Minibinder changes against the DUF4296 domain-containing protein of Jiulongibacter sediminis

The target is the DUF4296 domain-containing protein from Jiulongibacter sediminis.

Target sequence: MITLLFASCGKPDAPDNLIDESTMVNILTELQLAESEVGRLSLQSYDSAVVAFQFSKAETLKKYGVDSLAYITSYNYYGEHPREFSFIFQDVEARLKELEDQQKGGRIERKENERPTYE

Starting binder sequence: EKLSVVLALARQIIRRLSRLSKFVGNKNGPEYQPPQEIADALEELLEKVDDDDDDDDDDEAEEALEQAVILYFYTDQLRNAILDRPQ

Modelled complex:
Amino acid sequence: MITLLFASCGKPDAPDNLIDESTMVNILTELQLAESEVGRLSLQSYDSAVVAFQFSKAETLKKYGVDSLAYITSYNYYGEHPREFSFIFQDVEARLKELEDQQKGGRIERKENERPTYE
Amino acid sequence: EKLSVVLALARQIIRRLSRLSKFVGNKNGPEYQPPQEIADALEELLEKVDDDDDDDDDDEAEEALEQAVILYFYTDQLRNAILDRPQ
Repeated sequence: MITLLFASCGKPDAPDNLIDESTMVNILTELQLAESEVGRLSLQSYDSAVVAFQFSKAETLKKYGVDSLAYITSYNYYGEHPREFSFIFQDVEARLKELEDQQKGGRIERKENERPTYE
Repeated sequence: EKLSVVLALARQIIRRLSRLSKFVGNKNGPEYQPPQEIADALEELLEKVDDDDDDDDDDEAEEALEQAVILYFYTDQLRNAILDRPQ
């Protein structure tokens, strides 16, 4: 007989498949680079851009050995816990700056700090 | 530093909204205007970056960063809802 069971442990928080913050930093850094790269391509439609990004996202999740459900669950968890997510984004921005510095040869990005060439 | 991260997130949000505005405008005519509360929240974040120096008010900078993260997450969900697509 179940009268009414509140299994309220006080902290119904993290999902069992939560991706740790360090791995989330790596994934989100690569997804931000993928989103920027898709935005630079002259794709014929926004739907084609969405498909290209979803492909890049799937490849990134595979690289880090995580499944898409774990990523979606973790993204929503961190979105509902903005203090924890803020720590992740601090590290994401630091990693993006580190990667930008490794690419100072300008091989795949145009020179953002110079005047725009394509207007 | 936390305020430079706030600025980076704000720039990503602006780019996201601009792309969404072009997509909606292509289907419905003039460019999409974001809800006023998003525009107001973004302006507030940018004012905090302009007015504040680093360091001495770490709690204010942390609050701004949390608000930027909330707005980043919300605009991602809004984009997915308008596009009727997963994330």

All structures and binding effects described here are computed predictions, not experimental measurements.

Engineered into the starting binder, F73W and Q77N together are predicted to tighten binding. Both sit in helix 3. F73 lies against the target's Y75, N76 and G79, and W73 stays on that patch while forming a hydrogen bond to N76. Position 77 only grazes the target before and after. Tryptophan adds a hydrogen bond donor to an aromatic surface, which may explain the gain, though neither change is tested alone. The binder's Q87 also comes to rest on target I72. This mutant becomes the parent sequence, the design on which further changes are made and judged.

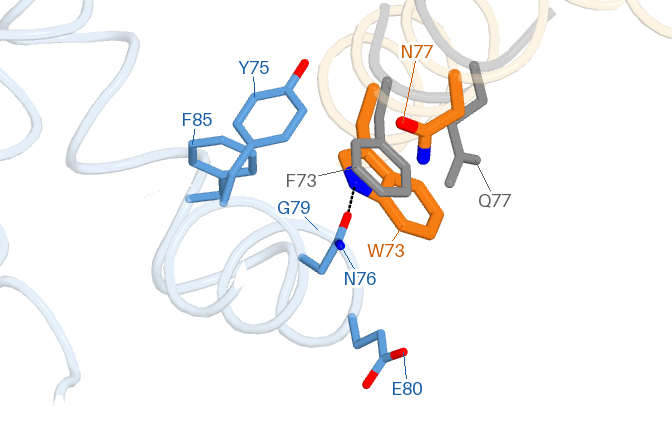
F73W and Q77N beside target Y75, N76, G79, E80 and F85, with old side chains in gray, new ones in orange and target residues in blue. Throughout, dashed lines are the polar contacts of just the one model drawn; the discussion ignores those that don't recur across predictions.

With the parent sequence as the baseline, V5T leaves predicted affinity about level. V5, in helix 1, touches the target's Q90 and E93, whereas T5 touches only E93. Threonine has nearly the shape of valine, which probably makes it an adequate substitute. The parent sequence keeps V5.

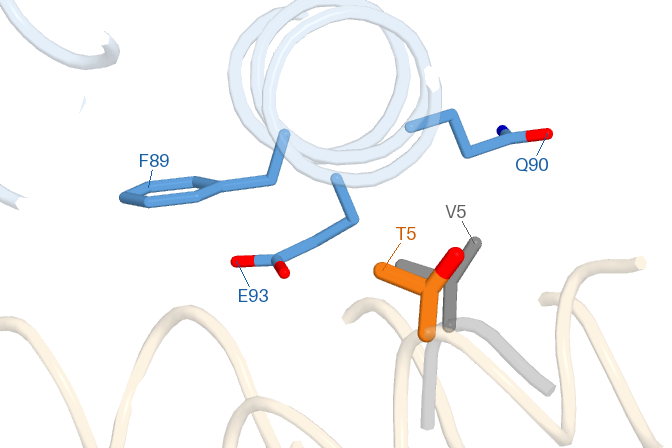
V5T with target F89, Q90 and E93.

With V69Y, the modelled complex seems far more loosely bound. V69, in helix 3, nestles against the target's F85, S86 and F89. The mutant cannot be placed reliably on the target, so its contacts are unknown, but a tyrosine ring is plausibly too large for this space. The change is dropped.

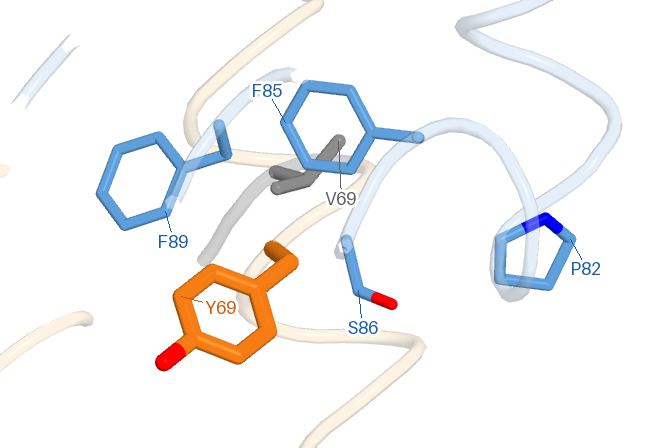
V69Y with target P82, F85, S86 and F89.

The predicted effect of E66N with Y72F, both in helix 3, is strongly unfavorable. E66 lies against the target's P82 and R83, while the shorter, uncharged N66 reaches only P82. F72 still meets target F89 but lacks the hydroxyl of Y72, and the hydrogen bond to target Q32 disappears. The binder also loses the bond from E62 to target S86 and the contact from Q87 to target I72. Either change could be responsible, and neither is kept.

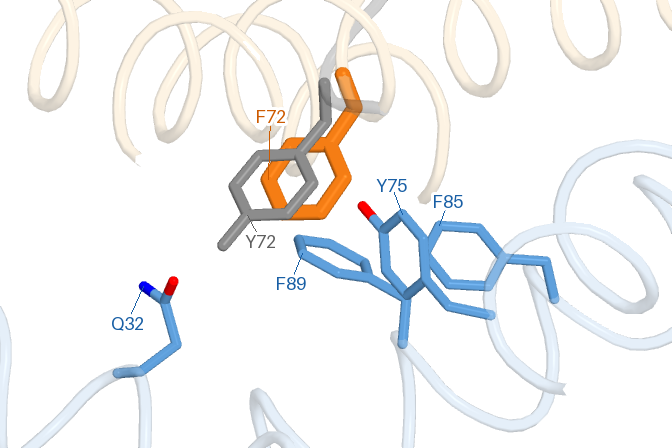
Y72F with target Q32, Y75, F85 and F89.

The mutant carrying F23R and V69Q is predicted to bind much less tightly than the parent sequence. In the parent, F23 of helix 1 rests on target Y46, and V69 on target F85, S86 and F89. No dependable arrangement emerges for the mutant. A longer, polar side chain at 69 may fit poorly against the aromatic rings, but losing the ring at 23 could also matter. Both changes are discarded.

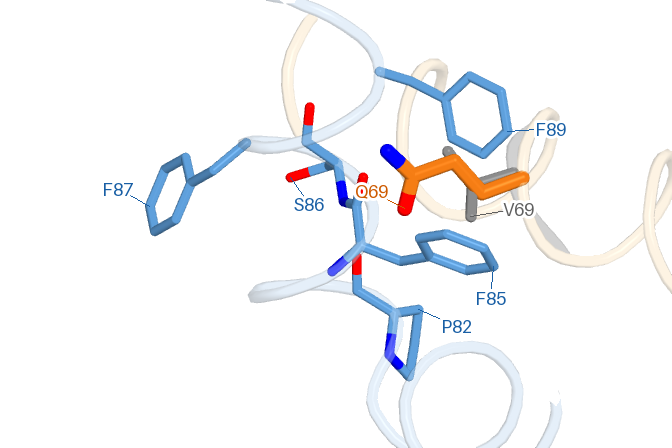
V69Q, with the mutant laid onto the earlier design's pose, beside target P82, F85, S86, F87 and F89.

Introduced into the parent sequence, K2R roughly preserves predicted binding. K2, at the start of helix 1, leans on target Q90, which R2 only brushes. The positive charge remains, and the weakened contact appears to matter little. K2 stays.

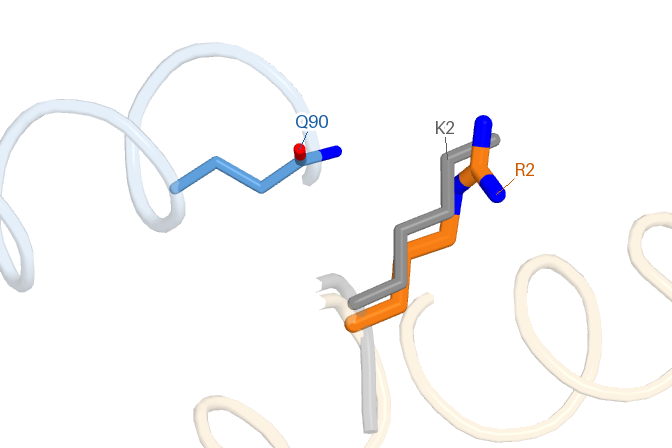
K2R with target Q90.

Relative to the parent sequence, E31F with Y72E sharply lowers predicted affinity. E31 is a loop residue with no lasting target contact, whereas Y72 hydrogen bonds to target Q32 and lies against target F89. The mutant's position on the target is uncertain. Replacing an interface ring with a carboxylate is the likelier cause, although an effect of the loop change cannot be excluded. The pair is not retained.

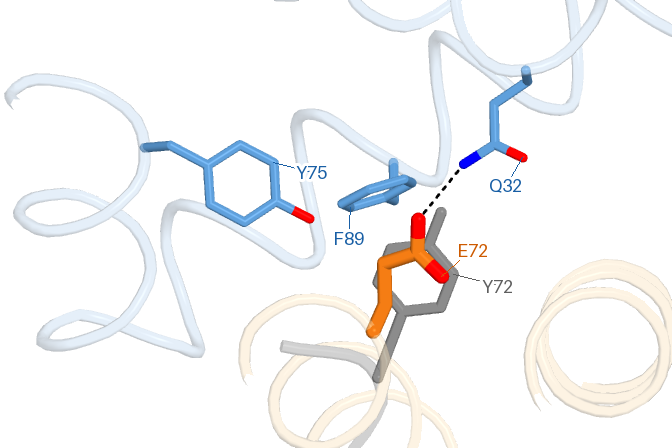
Y72E with target Q32, Y75 and F89.

With E1S and A8S, the modelled complex seems more tightly bound. Position 1, at the binder's tip, has no stable contact in either form. In helix 1, A8 simply touches target E93, while S8 hydrogen bonds to it. A small hydroxyl suits a neighboring carboxylate and is a reasonable explanation, though removing the charge at position 1 may contribute. Both changes enter the parent sequence.

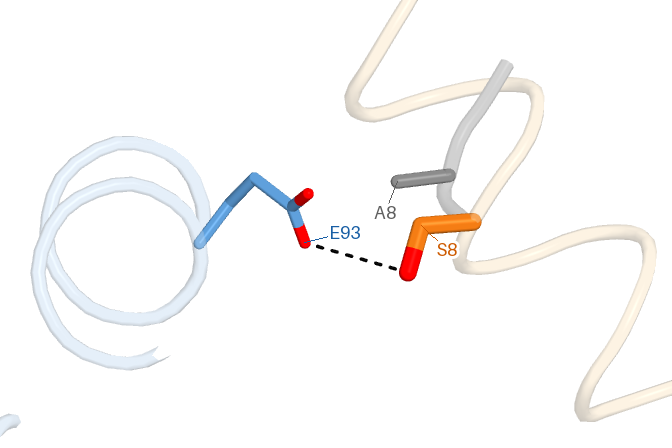
A8S with target E93.

The computed effect of F23W with L83W on binding is about neutral. F23 lies on the target's Y46 and D47, while W23 covers Y46 and V50 and hydrogen bonds to D47. In helix 3, position 83 moves from target Y46 to V50 and F53. The binder's R16 and K27 gain salt bridges to target E35 and D47 respectively, and its K22 replaces its R19 on target Y46. The contacts do not explain why these additions bring no net benefit. The parent sequence is unchanged.

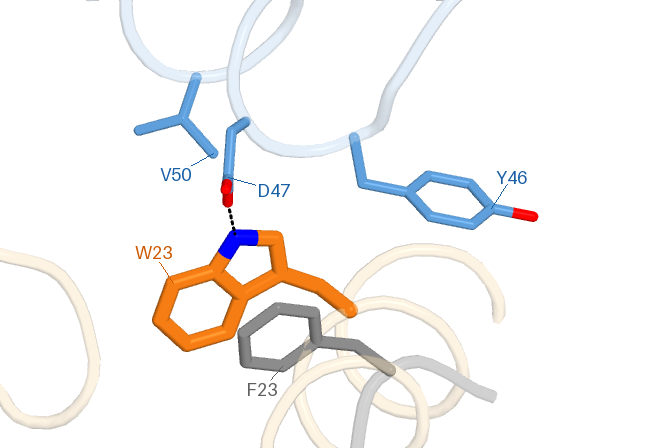
F23W with target Y46, D47 and V50.

The V69A mutant is predicted to bind more tightly than the parent sequence. A69 gives up valine's contact with target S86 but keeps F85 and F89. Nearby, the binder's Y72 settles against target Q32 and its W73 against target F85, while its R16 forms a salt bridge with target E35. A smaller side chain may let helix 3 seat more snugly, which would also fit the poor results of the mutants with tyrosine or glutamine here. V69A joins the parent sequence.

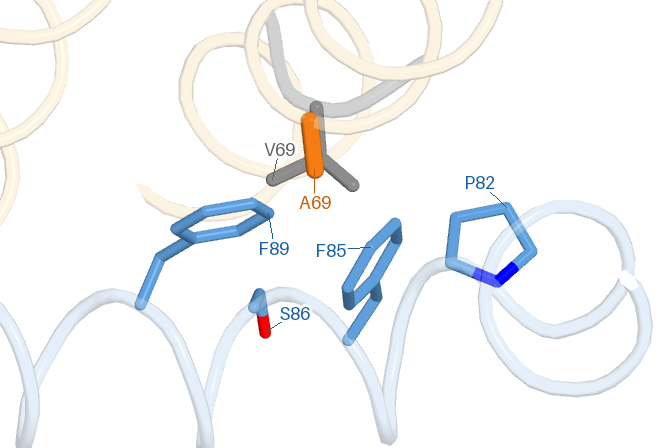
V69A with target P82, F85, S86 and F89.

Built into the parent sequence, P35V is predicted to loosen binding. Neither residue at this loop position holds a contact with the target, yet the binder's F23 leaves target D47 and its Q87 loses a hydrogen bond to target N76. Proline restricts the backbone, so the effect may be indirect, through the shape of the loop. P35 is retained.

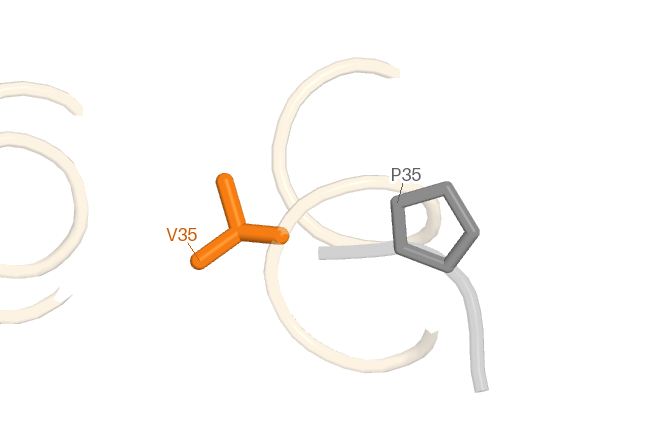
P35V, with the old binder laid onto the new pose and no target residue near enough to draw.

Against the parent sequence, F23L with E63D keeps predicted affinity near baseline. L23 holds on to target Y46 but not D47, and the binder's R19 slips off target Y46. Position 63, in helix 3, makes no consistent contact with either acidic side chain. Leucine apparently supplies enough nonpolar surface at 23, but neither change is adopted.

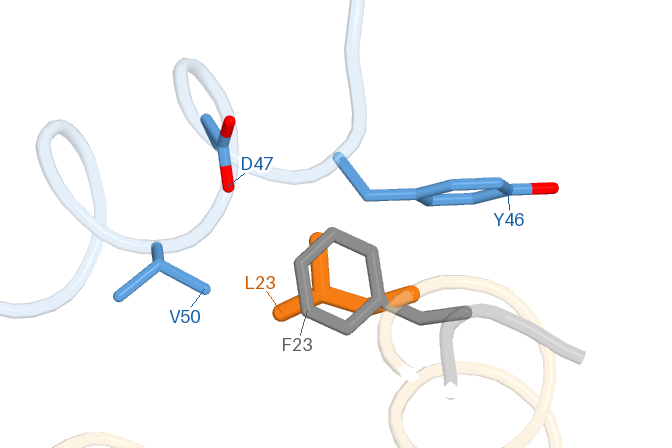
F23L with target Y46, D47 and V50.

With F23L and L83N, the modelled complex seems much more loosely bound. L23 again keeps target Y46 and loses D47. Like L83, N83 touches target Y46 and V50, and it adds a hydrogen bond to Y46, while the binder's K27 gains a salt bridge to target D47. The binder's tail, however, loses contacts: R85 leaves target V50, and Q87 loses both target I72 and a backbone hydrogen bond to target K57. Since F23L is tolerated in the previous mutant, suspicion falls on L83N or the combination. Neither is carried forward.

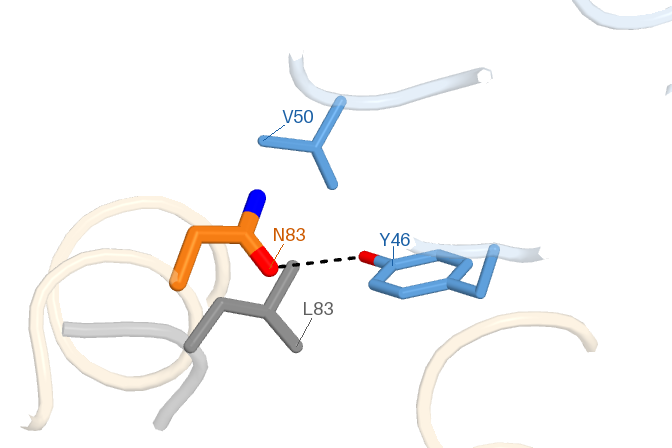
L83N with target Y46 and V50.

The predicted effect of V5T, tried again on the current parent sequence, is essentially nil. T5 keeps valine's contacts with target F89 and E93 but loses Q90. The hydrogen bond to target E93 passes from the binder's S8 to its S4, possibly an even trade. V5 remains.

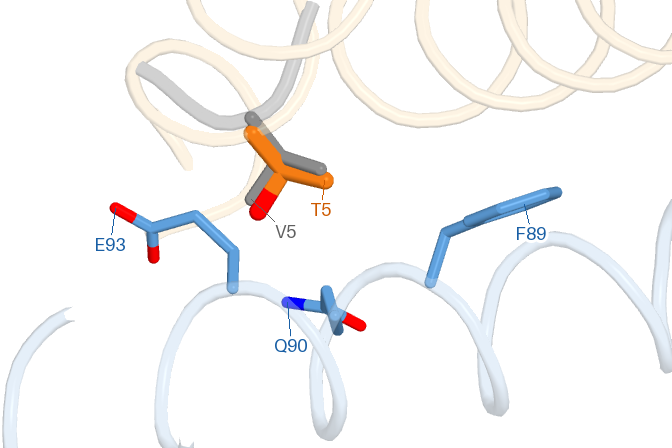
V5T with target F89, Q90 and E93.

The mutant combining V5T and L83N is expected to bind less tightly than the parent sequence. T5 again loses target Q90, and N83 again hydrogen bonds to target Y46 while touching Y46 and V50. The binder's S8, R19 and F23 lose their links to target E93, Y46 and D47 respectively. Because V5T alone is neutral, L83N is the probable cause, suggesting that this patch prefers a nonpolar partner to an extra hydrogen bond. The mutant is set aside.

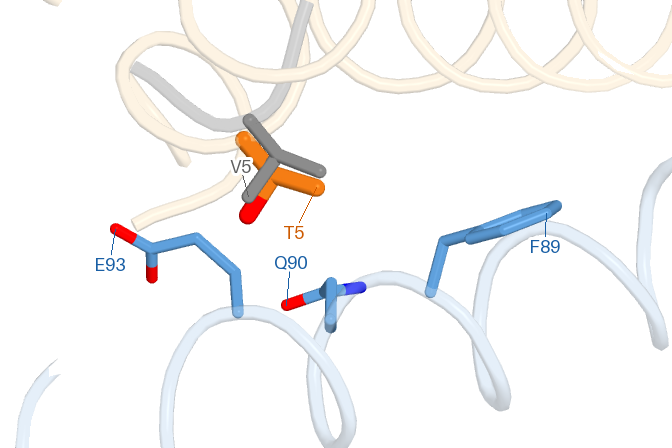
V5T beside target F89, Q90 and E93.

Engineered into the parent sequence, K27R and Q67E leave predicted binding about the same. K27, in helix 1, has no persistent target contact, whereas R27 forms a salt bridge with target D47. Position 67, in helix 3, does not engage the target in either form. The new charge pair may gain little over the interactions each partner already has with water. Neither change is kept.

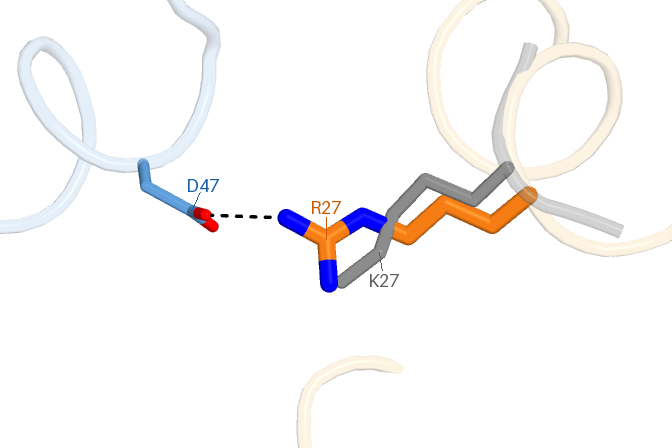
K27R with target D47.

With the parent sequence as the baseline, E62Q holds predicted affinity roughly steady. Glutamate and glutamine at this helix 3 position both hydrogen bond to target S86, so the charge seems dispensable. Elsewhere the binder's K27 gains a salt bridge to target D47, and its Y72 no longer rests on target Q32. E62 stays.

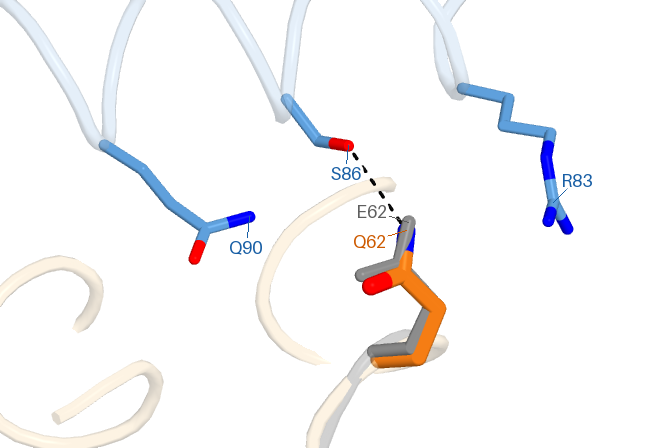
E62Q with target R83, S86 and Q90.

The best design overall carries E1S, A8S, V69A, F73W and Q77N. It is predicted to bind far better than the starting binder, and its interface is modelled with confidence.

Final binder sequence: SKLSVVLSLARQIIRRLSRLSKFVGNKNGPEYQPPQEIADALEELLEKVDDDDDDDDDDEAEEALEQAAILYWYTDNLRNAILDRPQ

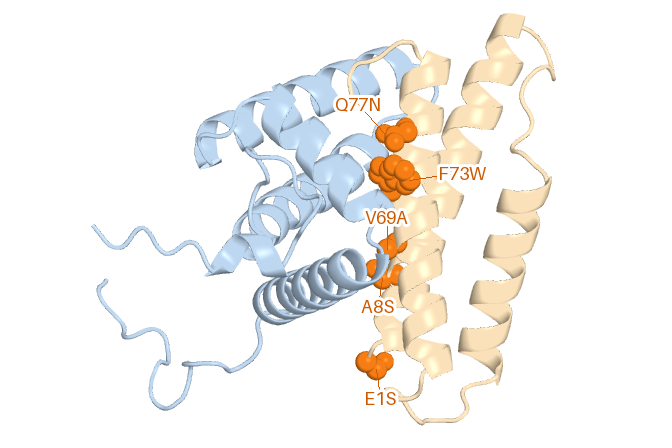
The whole final complex, with the target in pale blue, the binder in pale orange and side chains that differ from the start as orange spheres.

The predictions favor a binder whose helix 3 fits closely against the target's F85 and F89. That means a small residue at binder position 69, with alanine the best of those tried, and aromatic residues nearby: tyrosine at 72 against target Q32 and F89, and tryptophan at 73 across target Y75, N76 and F85. The evidence for both aromatic residues comes from paired changes, as does that for serine at 8 as a hydrogen bond partner for target E93. Around target Y46 and V50, the predictions favor hydrophobic side chains at binder positions 23 and 83, with some latitude in size. Polar contacts complete the modelled interface, with binder R16 and R79 pairing with target E35, binder E66 with target R83, binder Q12 with target Q32 and binder D76 with target Y75, though none is tested alone.

The predictions disfavor a bulky side chain at binder position 69 and valine in place of the loop proline at 35. They probably also disfavor glutamine at 69, asparagine at 83 and replacement of the tyrosine at 72. Conservative changes at 2, 5 and 62 are tolerated, and an added salt bridge to target D47 brings no evident gain in predicted binding.